The binder, a nanobody, covered an exposed strand of a bacterial SirA-like domain-containing protein, along with the adjoining loops and one face of a neighbouring helix. This surface mixed aromatic and aliphatic side chains with acidic and basic ones. All structures were models, and any gain, loss or retention of binding was computed rather than measured.

Target sequence: MHDASTPVQNLAPDEVFDVRGETCPFPAMYSQRKLKKLPAGRVIEILIDHPPAAEETVPGICAEKNWPYHSVKEDGYWRIKVFKTHP

Starting nanobody, which was the first lead: QVQLQESGGGLVQAGGSLRLSCTASGRTILSGAMGWFRQAPGKEREFVATVNWIIESTDYADSVKGRFTISRDNAKNTVYLQMNSLKPEDTAVYYCAATAKLSLSLGGENQYWGQGTQVTVSS

Backbone model:
């Protein structure tokens, strides 16, 4: 169980999901599908090298749902941690 | 870190069956694909079967279709390989593999491997 007072960037991920190397539309489509299926209370780390999926799709879902998230730009990809606090 | 432990290997006569298990342990679940590869002495490692969790699909090497079935128990972080109608040609070390990516690769980049379990099919 994750501490609600801990910033999401400091939470250890329960799951890792990697869509790097996939072509449009699969990075966005599978990230959205995975977030929908992810149980509430879980922290997932998603690895994406497709800019629209990383900069728009995943952050947009998190903003709409009010799920905390933190994105770090690496060399050639994004590492995005999402805390699915509720369904 | 993710660790993979295979079990269920052994010696069996041709026509027999074995069920392999692979359990993933560690803090983090890899949410992409899991599956099985095998390597016989003096041969290259070859793909056997895979299951993907997001696409909800399975795939098999042609040499095992109709005889082998891959399945998963999500609650136990375990995949199974049911091997029926075994042939001497199925003799190999069977390796479990897991990845956060959408598919497993023969090259093994960005994926975890078990230590392997021996399957020996006698005539």
């Amino acid at each position: 169980m994750h501490d609600a007072s801990t910033p999401v960037q400091n939470l250890a991920p329960d799951e890792v999901f990697d869509v790097r190397g996939e072509t449009c539309p699969f990075p966005a489509m599978y990230s959205q599908r995975k977030l929908k299926k992810l149980p509430a209370g879980r922290v997932i780390e998603i690895l994406i090298d497709h800019p629209p999926a990383a900069e728009e799709t995943v952050p947009g879902i998190c903003a709409e749902k009010n799920w905390p998230y933190h994105s770090v730009k690496e060399d050639g990809y994004w590492r995005i941690k999402v805390f699915k606090t509720h369904p | 870190q993710v660790q993979l432990q295979e079990s269920g290997g052994g010696l069996v006569q041709a026509g027999g069956s074995l069920r392999l298990s692979c359990t993933a342990s560690g803090r983090t679940i890899l949410s992409g694909a899991m599956g099985w590869f095998r390597q016989a002495p003096g041969k290259e490692r070859e793909f056997v079967a895979t299951v993907n969790w997001i696409i909800e699909s399975t795939d098999y090497a042609d040499s095992v279709k109709g005889r082998f079935t891959i399945s998963r128990d999500n609650a136990k972080n375990t995949v199974y390989l049911q091997m029926n109608s075994l042939k001497p040609e199925d003799t190999a070390v069977y390796y479990c593999a897991a990845t956060a990516k959408l598919s497993l690769s023969l090259g093994g980049e960005n994926q975890y491997w078990g230590q392997g379990t021996q399957v020996t099919v006698s005539s």

Residues are numbered sequentially along each chain, not by an antibody scheme. In the starting model, CDR1 and CDR3 made backbone hydrogen bonds to target Asp14, Val16 and Asp18, while CDR2 and CDR3 met target Phe17 and Tyr30.

## Mutant 1

The predicted affinity conferred by Arg27Met/Leu30Val/Ala100Met trailed far behind that of the current lead. Binder Arg27 and Leu30 in CDR1 had only grazed the target, but Ala100 in CDR3 had sat against target Val16 and Phe17 and bonded to the Asp18 backbone. Methionine may have crowded that spot, though no reliable pose emerged to show it.

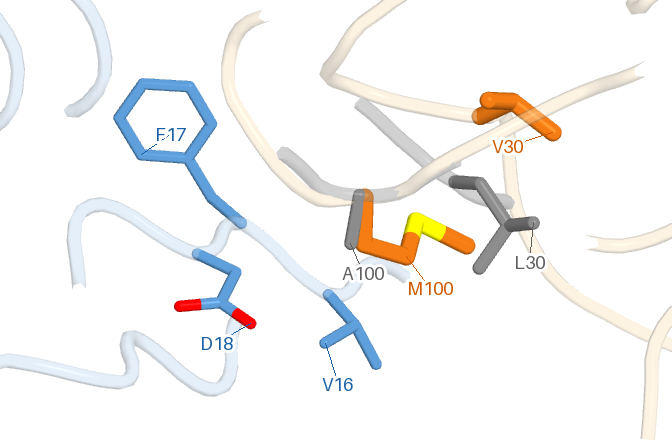
Ala100Met and Leu30Val overlaid on the lead's pose near target Val16, Phe17 and Asp18, with old side chains gray, new ones orange and target residues blue. The close-ups each come from a single predicted structure, whose polar contacts are dashed; the text counts only contacts that most of the models share.

## Mutant 2

With Leu102Val, recognition of the target was predicted to improve. The shorter CDR3 side chain kept leucine's contacts with target Phe17, Glu22 and Tyr30, so it perhaps filled the same hydrophobic site more comfortably. Binder Ser31 also traded contact with target Phe17 and Lys34 for another hydrogen bond to the Val16 backbone. This became the current lead.

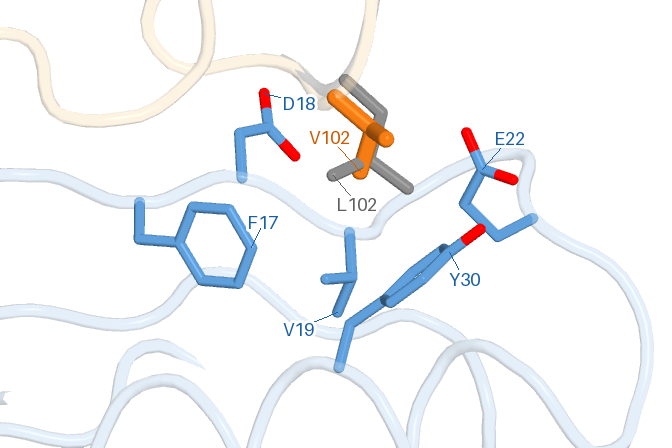
Leu102Val among target Phe17, Glu22 and Tyr30.

## Mutant 3

Arg27Gly/Gly32Ala/Val102Ile was scored as probably a much worse binder. The two CDR1 residues had been marginal contacts, whereas binder Val102 had nestled against target Phe17, Glu22 and Tyr30. Without a credible pose, the loss could not be traced to any one mutation.

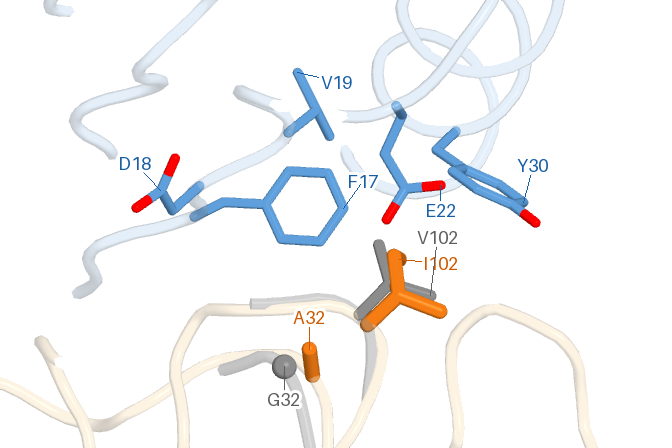
Val102Ile and Gly32Ala with target Phe17, Glu22 and Tyr30.

## Mutant 4

With Trp53Asp/Ile54Trp/Ile55Ala, the binder was expected to bind more avidly. In CDR2, Trp54 still covered target Phe17 and Tyr30, adding Lys34 but giving up the contact and hydrogen bond with Arg33. Ala55 largely withdrew from target Arg33. Asp53, like the tryptophan before it, only brushed target Lys37, although its charge may have suited this basic helix. All three were carried forward, their separate effects unknown.

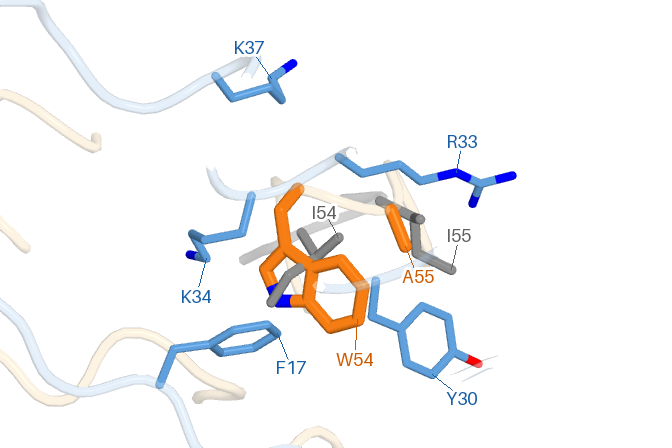
Ile54Trp and Ile55Ala facing target Phe17, Tyr30, Arg33 and Lys34.

## Mutant 5

Relative to the current lead, Gly32Asp/Ala55Ser/Lys101Ile made a far poorer predicted binder. No dependable pose was found. Binder Gly32 and Ala55 had made little contact, but isoleucine could not replace the salt bridge from Lys101 in CDR3 to target Asp18. Asp32 may also have put a charge too near hydrophobic target Val16 and Phe17.

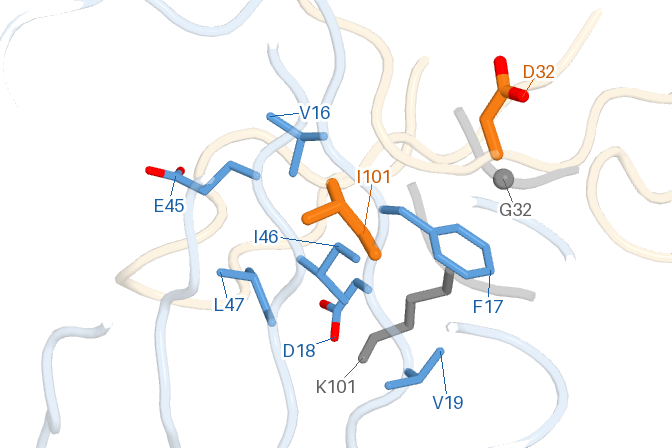
Lys101Ile and Gly32Asp overlaid on the lead's pose beside target Val16, Phe17 and Asp18.

## Mutant 6

The computed affinity with Leu30Lys/Ser31Asp/Asp53Gln fell far short of the current lead's. Binder Leu30 and Asp53 had been peripheral, while Ser31 in CDR1 had hydrogen-bonded to target Glu15, Val16 and Lys34. Aspartate might have been repelled by that glutamate, but the model settled on no convincing pose.

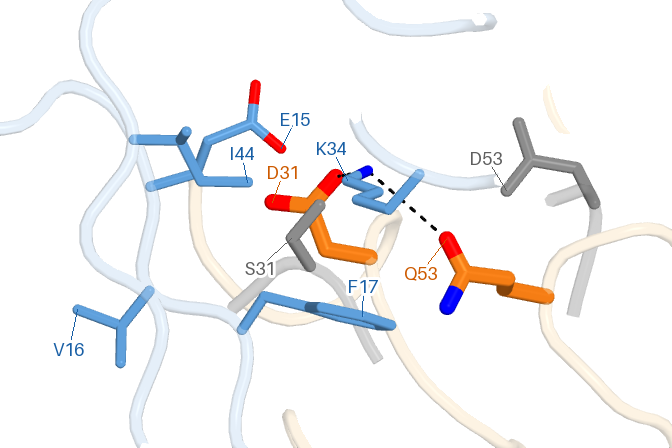
Ser31Asp and Asp53Gln with target Glu15, Val16 and Lys34.

## Mutant 7

With Ser31Ala/Trp54Ile/Ser103Arg, modelled recognition of the target improved. Binder Ala31 lost serine's hydrogen bonds to target Glu15 and Lys34 but kept the backbone bond to Val16 and rested against Phe17 and Lys34. The restored Ile54 regained target Arg33. Arg103 in CDR3 formed a salt bridge with target Glu22, where serine had made no lasting contact.

Elsewhere, binder Val102 gained a backbone bond to target Asp18, Ala55 reached target Tyr30, and binder Glu56 switched its salt bridge from target Lys37 to Arg33. Closer nonpolar packing and the added charge pair may both have helped. This became the current lead.

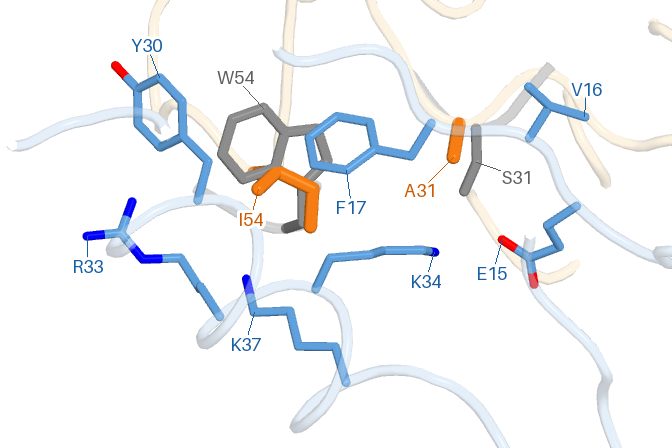
Trp54Ile and Ser31Ala around target Phe17, Tyr30, Arg33 and Lys34.

## Mutant 8

Ile29Leu was predicted to be a roughly neutral change. This CDR1 position lost its contact with target Glu15 but kept both backbone bonds, to Asp14 and Val16, and binder Thr28 picked up target Pro13. The main chain seemed to matter more than the side chain's branching. The lead was retained.

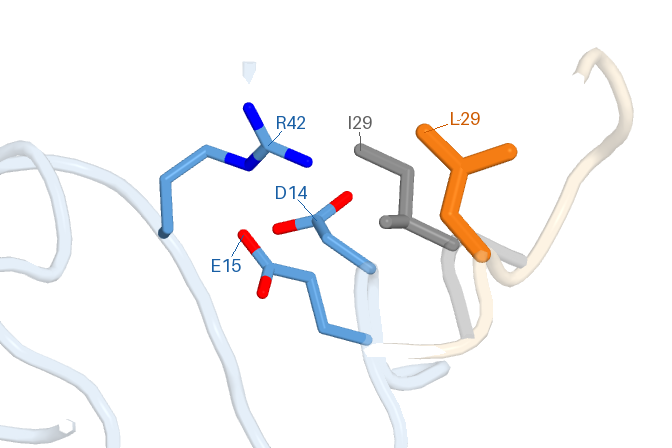
Ile29Leu beside target Asp14 and Glu15.

## Mutant 9

With Ile29Gly/Ile54His/Ala100Phe, the binder was expected to bind much less avidly. Gly29 kept its backbone bonds but lost target Glu15, and His54 lost target Arg33 and Lys34. Phe100 added no contacts, while binder Val102 lost its backbone bond to target Asp18. Thinner packing and extra bulk against the strand could each have contributed.

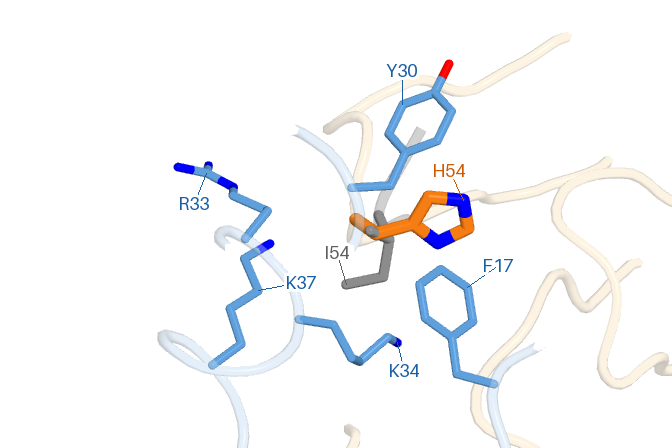
Ile54His near target Phe17, Tyr30, Arg33 and Lys34.

## Mutant 10

Compared with the current lead, Ile29Lys/Ala31Phe/Val102Tyr gave a much poorer binder in the predictions. Lys29 kept only its bond to target Asp14, and Phe31 made no stable contact. Tyr102 touched only target Tyr30, losing Phe17, Val19, Glu22 and the Asp18 backbone bond. The two large rings probably pushed the binder off the strand.

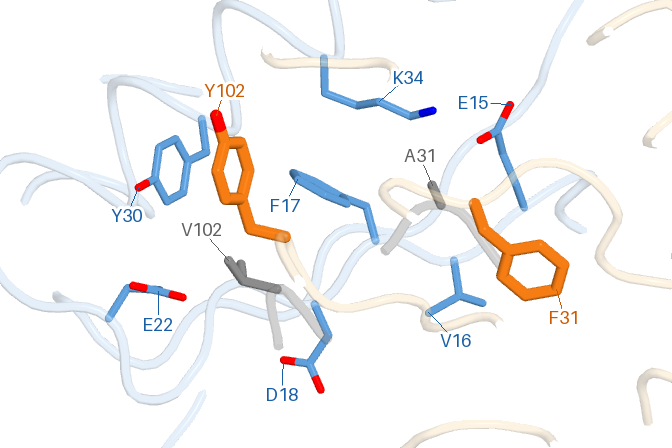
Val102Tyr and Ala31Phe with target Val16, Phe17, Asp18 and Tyr30.

## Mutant 11

The predicted affinity conferred by Ala31Phe alone lay far below that of the current lead. The ring touched target Glu15 and Lys34, but alanine's Phe17 contact and Val16 backbone bond disappeared. Binder Val102 also lost target Asp18 and Val19, suggesting that bulk in CDR1 disturbed the pairing as far away as CDR3.

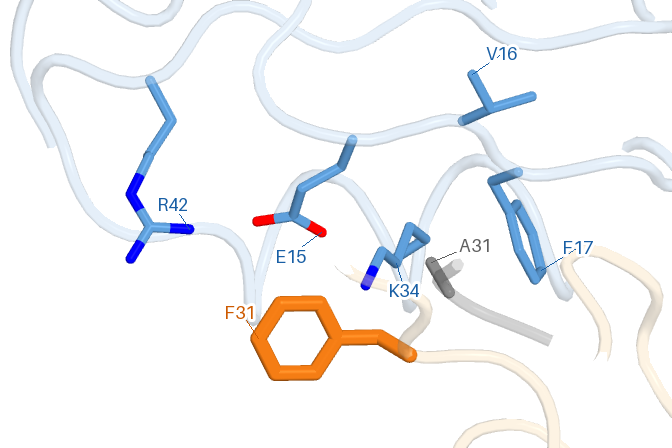
Ala31Phe among target Glu15, Val16, Phe17 and Lys34.

## Mutant 12

With Arg27His/Ile29Val/Arg103Gln, recognition was predicted to deteriorate. Binder position 27 stayed peripheral, and Val29 preserved isoleucine's contacts. Neutral Gln103 lost the salt bridge to target Glu22, the likeliest cause, although that mutation was not tried alone.

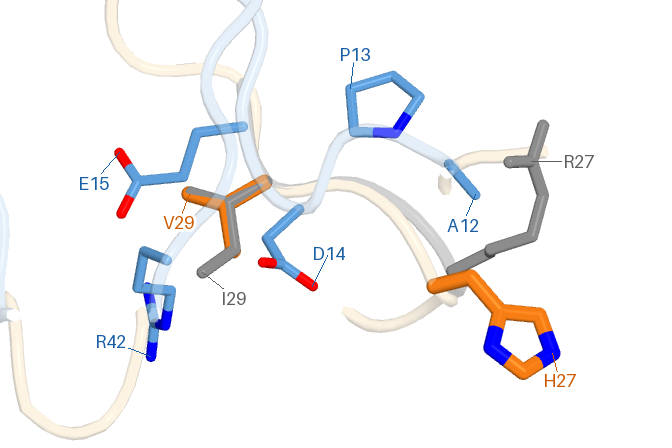
Ile29Val and Arg27His beside target Pro13, Asp14 and Glu15.

## Mutant 13

Glu56Gln came out as probably a neutral change in predicted binding. The CDR2 salt bridge to target Arg33 gave way to a glancing contact, so this pair apparently contributed little, perhaps because water competed for both charges. The lead kept Glu56.

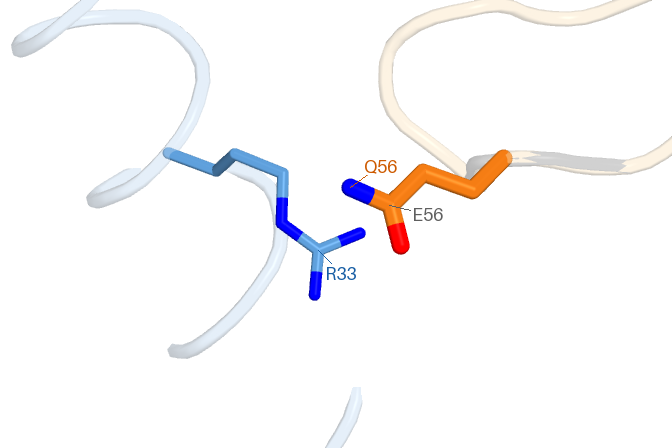
Glu56Gln next to target Arg33.

## Mutant 14

With Thr28Ser/Ile54Thr/Val102Phe, the modelled binder held the target much less avidly. Ser28 in CDR1 exchanged packing against target Glu15 and Val16 for a hydrogen bond to the Pro13 backbone. Thr54 stopped packing against target Arg33, and Phe102 lost target Val19. Each gave up some packing, and the losses may have added up.

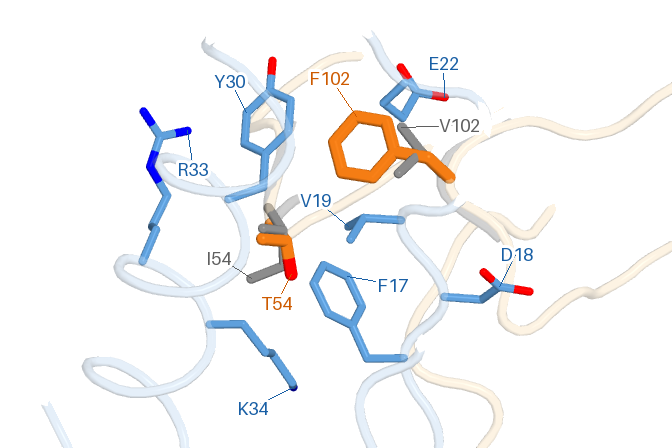
Ile54Thr and Val102Phe around target Phe17, Val19, Tyr30 and Arg33.

## Mutant 15

Relative to the current lead, Ile54Leu/Glu56Gly/Ala100Gly made a far poorer predicted binder. Leu54 lost target Tyr30, Gly100 lost target Val16, and binder Val102 lost target Asp18 and Val19. Gly56 gave up the bridge to target Arg33, but mutant 13 had tolerated that loss, which pointed instead to reduced packing or the flexibility of two new glycines.

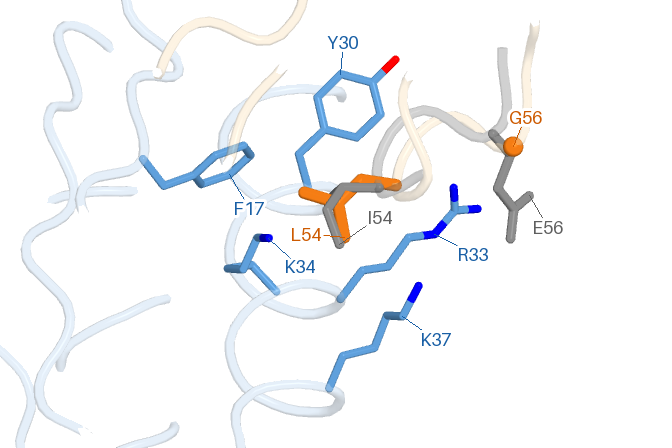
Ile54Leu and Glu56Gly facing target Phe17, Tyr30 and Arg33.

## Mutant 16

The computed affinity with Ala100Trp trailed the current lead's by a wide margin. Tryptophan kept the contact with target Val16 and the Asp18 backbone bond, and also leaned on Asp18, while binder Ala31 lost target Lys34. These small shifts hardly explained the drop, though the ring may have been too large for a position so near the strand.

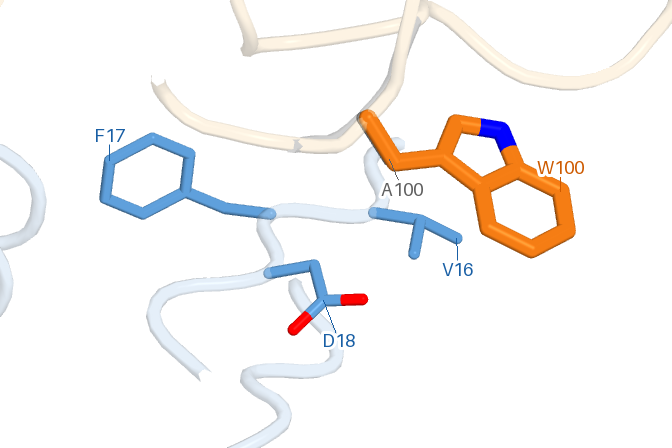
Ala100Trp against target Val16, Phe17 and Asp18.

## Mutant 17

With Gly32Asn/Ile54Phe/Arg103Leu, predicted recognition deteriorated sharply. Phe54 kept isoleucine's contacts, but Leu103 lost the salt bridge to target Glu22. Asn32 pressed against target Phe17, which glycine had only skimmed, and CDR1 shifted: binder Thr28 left target Glu15 and Val16, and the backbone bond to target Asp14 passed from binder Ile29 to Leu30. Either the shift or the lost charge could have been responsible.

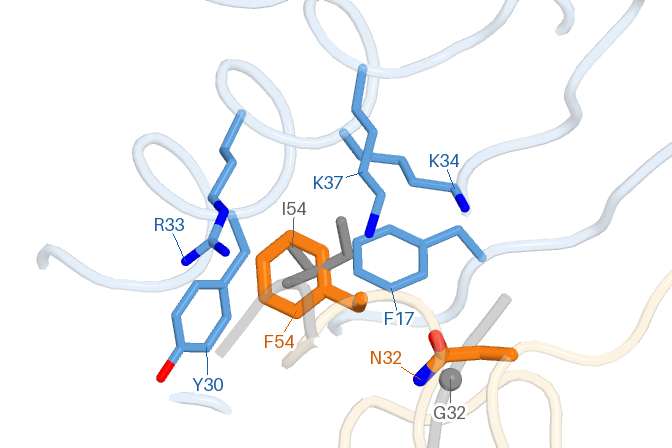
Ile54Phe and Gly32Asn with target Phe17, Tyr30, Arg33 and Lys34.

## What the predictions favored

Mutant 7 was the best design overall, with a confidently modelled interface and much better predicted binding than the starting nanobody. It carried Ser31Ala/Trp53Asp/Ile55Ala/Leu102Val/Ser103Arg.

Final sequence: QVQLQESGGGLVQAGGSLRLSCTASGRTILAGAMGWFRQAPGKEREFVATVNDIAESTDYADSVKGRFTISRDNAKNTVYLQMNSLKPEDTAVYYCAATAKVRLSLGGENQYWGQGTQVTVSS

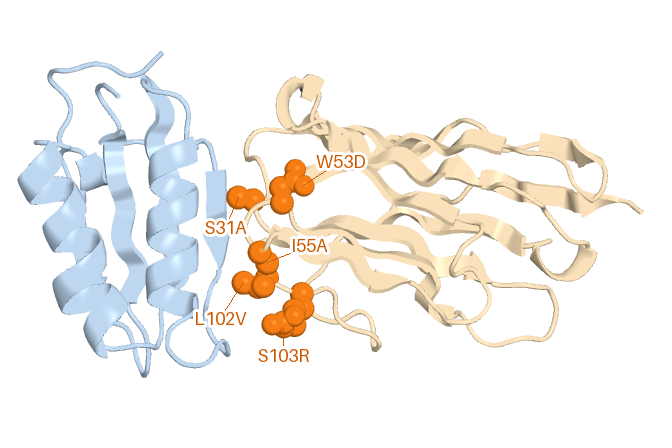
The whole final complex, with the target pale blue, the binder pale orange and side chains that differ from the start as orange spheres.

The predictions favored a binder that paired closely with the target's backbone, through binder positions 29 and 31 at target Asp14 and Val16, and positions 100 and 102 at target Asp18. Position 29 accepted isoleucine or leucine, while alanine suited 31 and 100. Around target Phe17 and Tyr30, compact branched side chains did best: valine at binder 102 and isoleucine at 54, although tryptophan at 54 also appeared in an improved design.

The favored charges were binder Lys101 and Arg103, facing target Asp18 and Glu22, though neither was tested alone. The charge on binder Glu56 was dispensable. The clearest thing to avoid was a large aromatic ring at binder 31 or 100. Replacing Gly32, putting a ring at 102 and removing either CDR3 positive charge also accompanied weaker predicted binding, but only in combination with other mutations.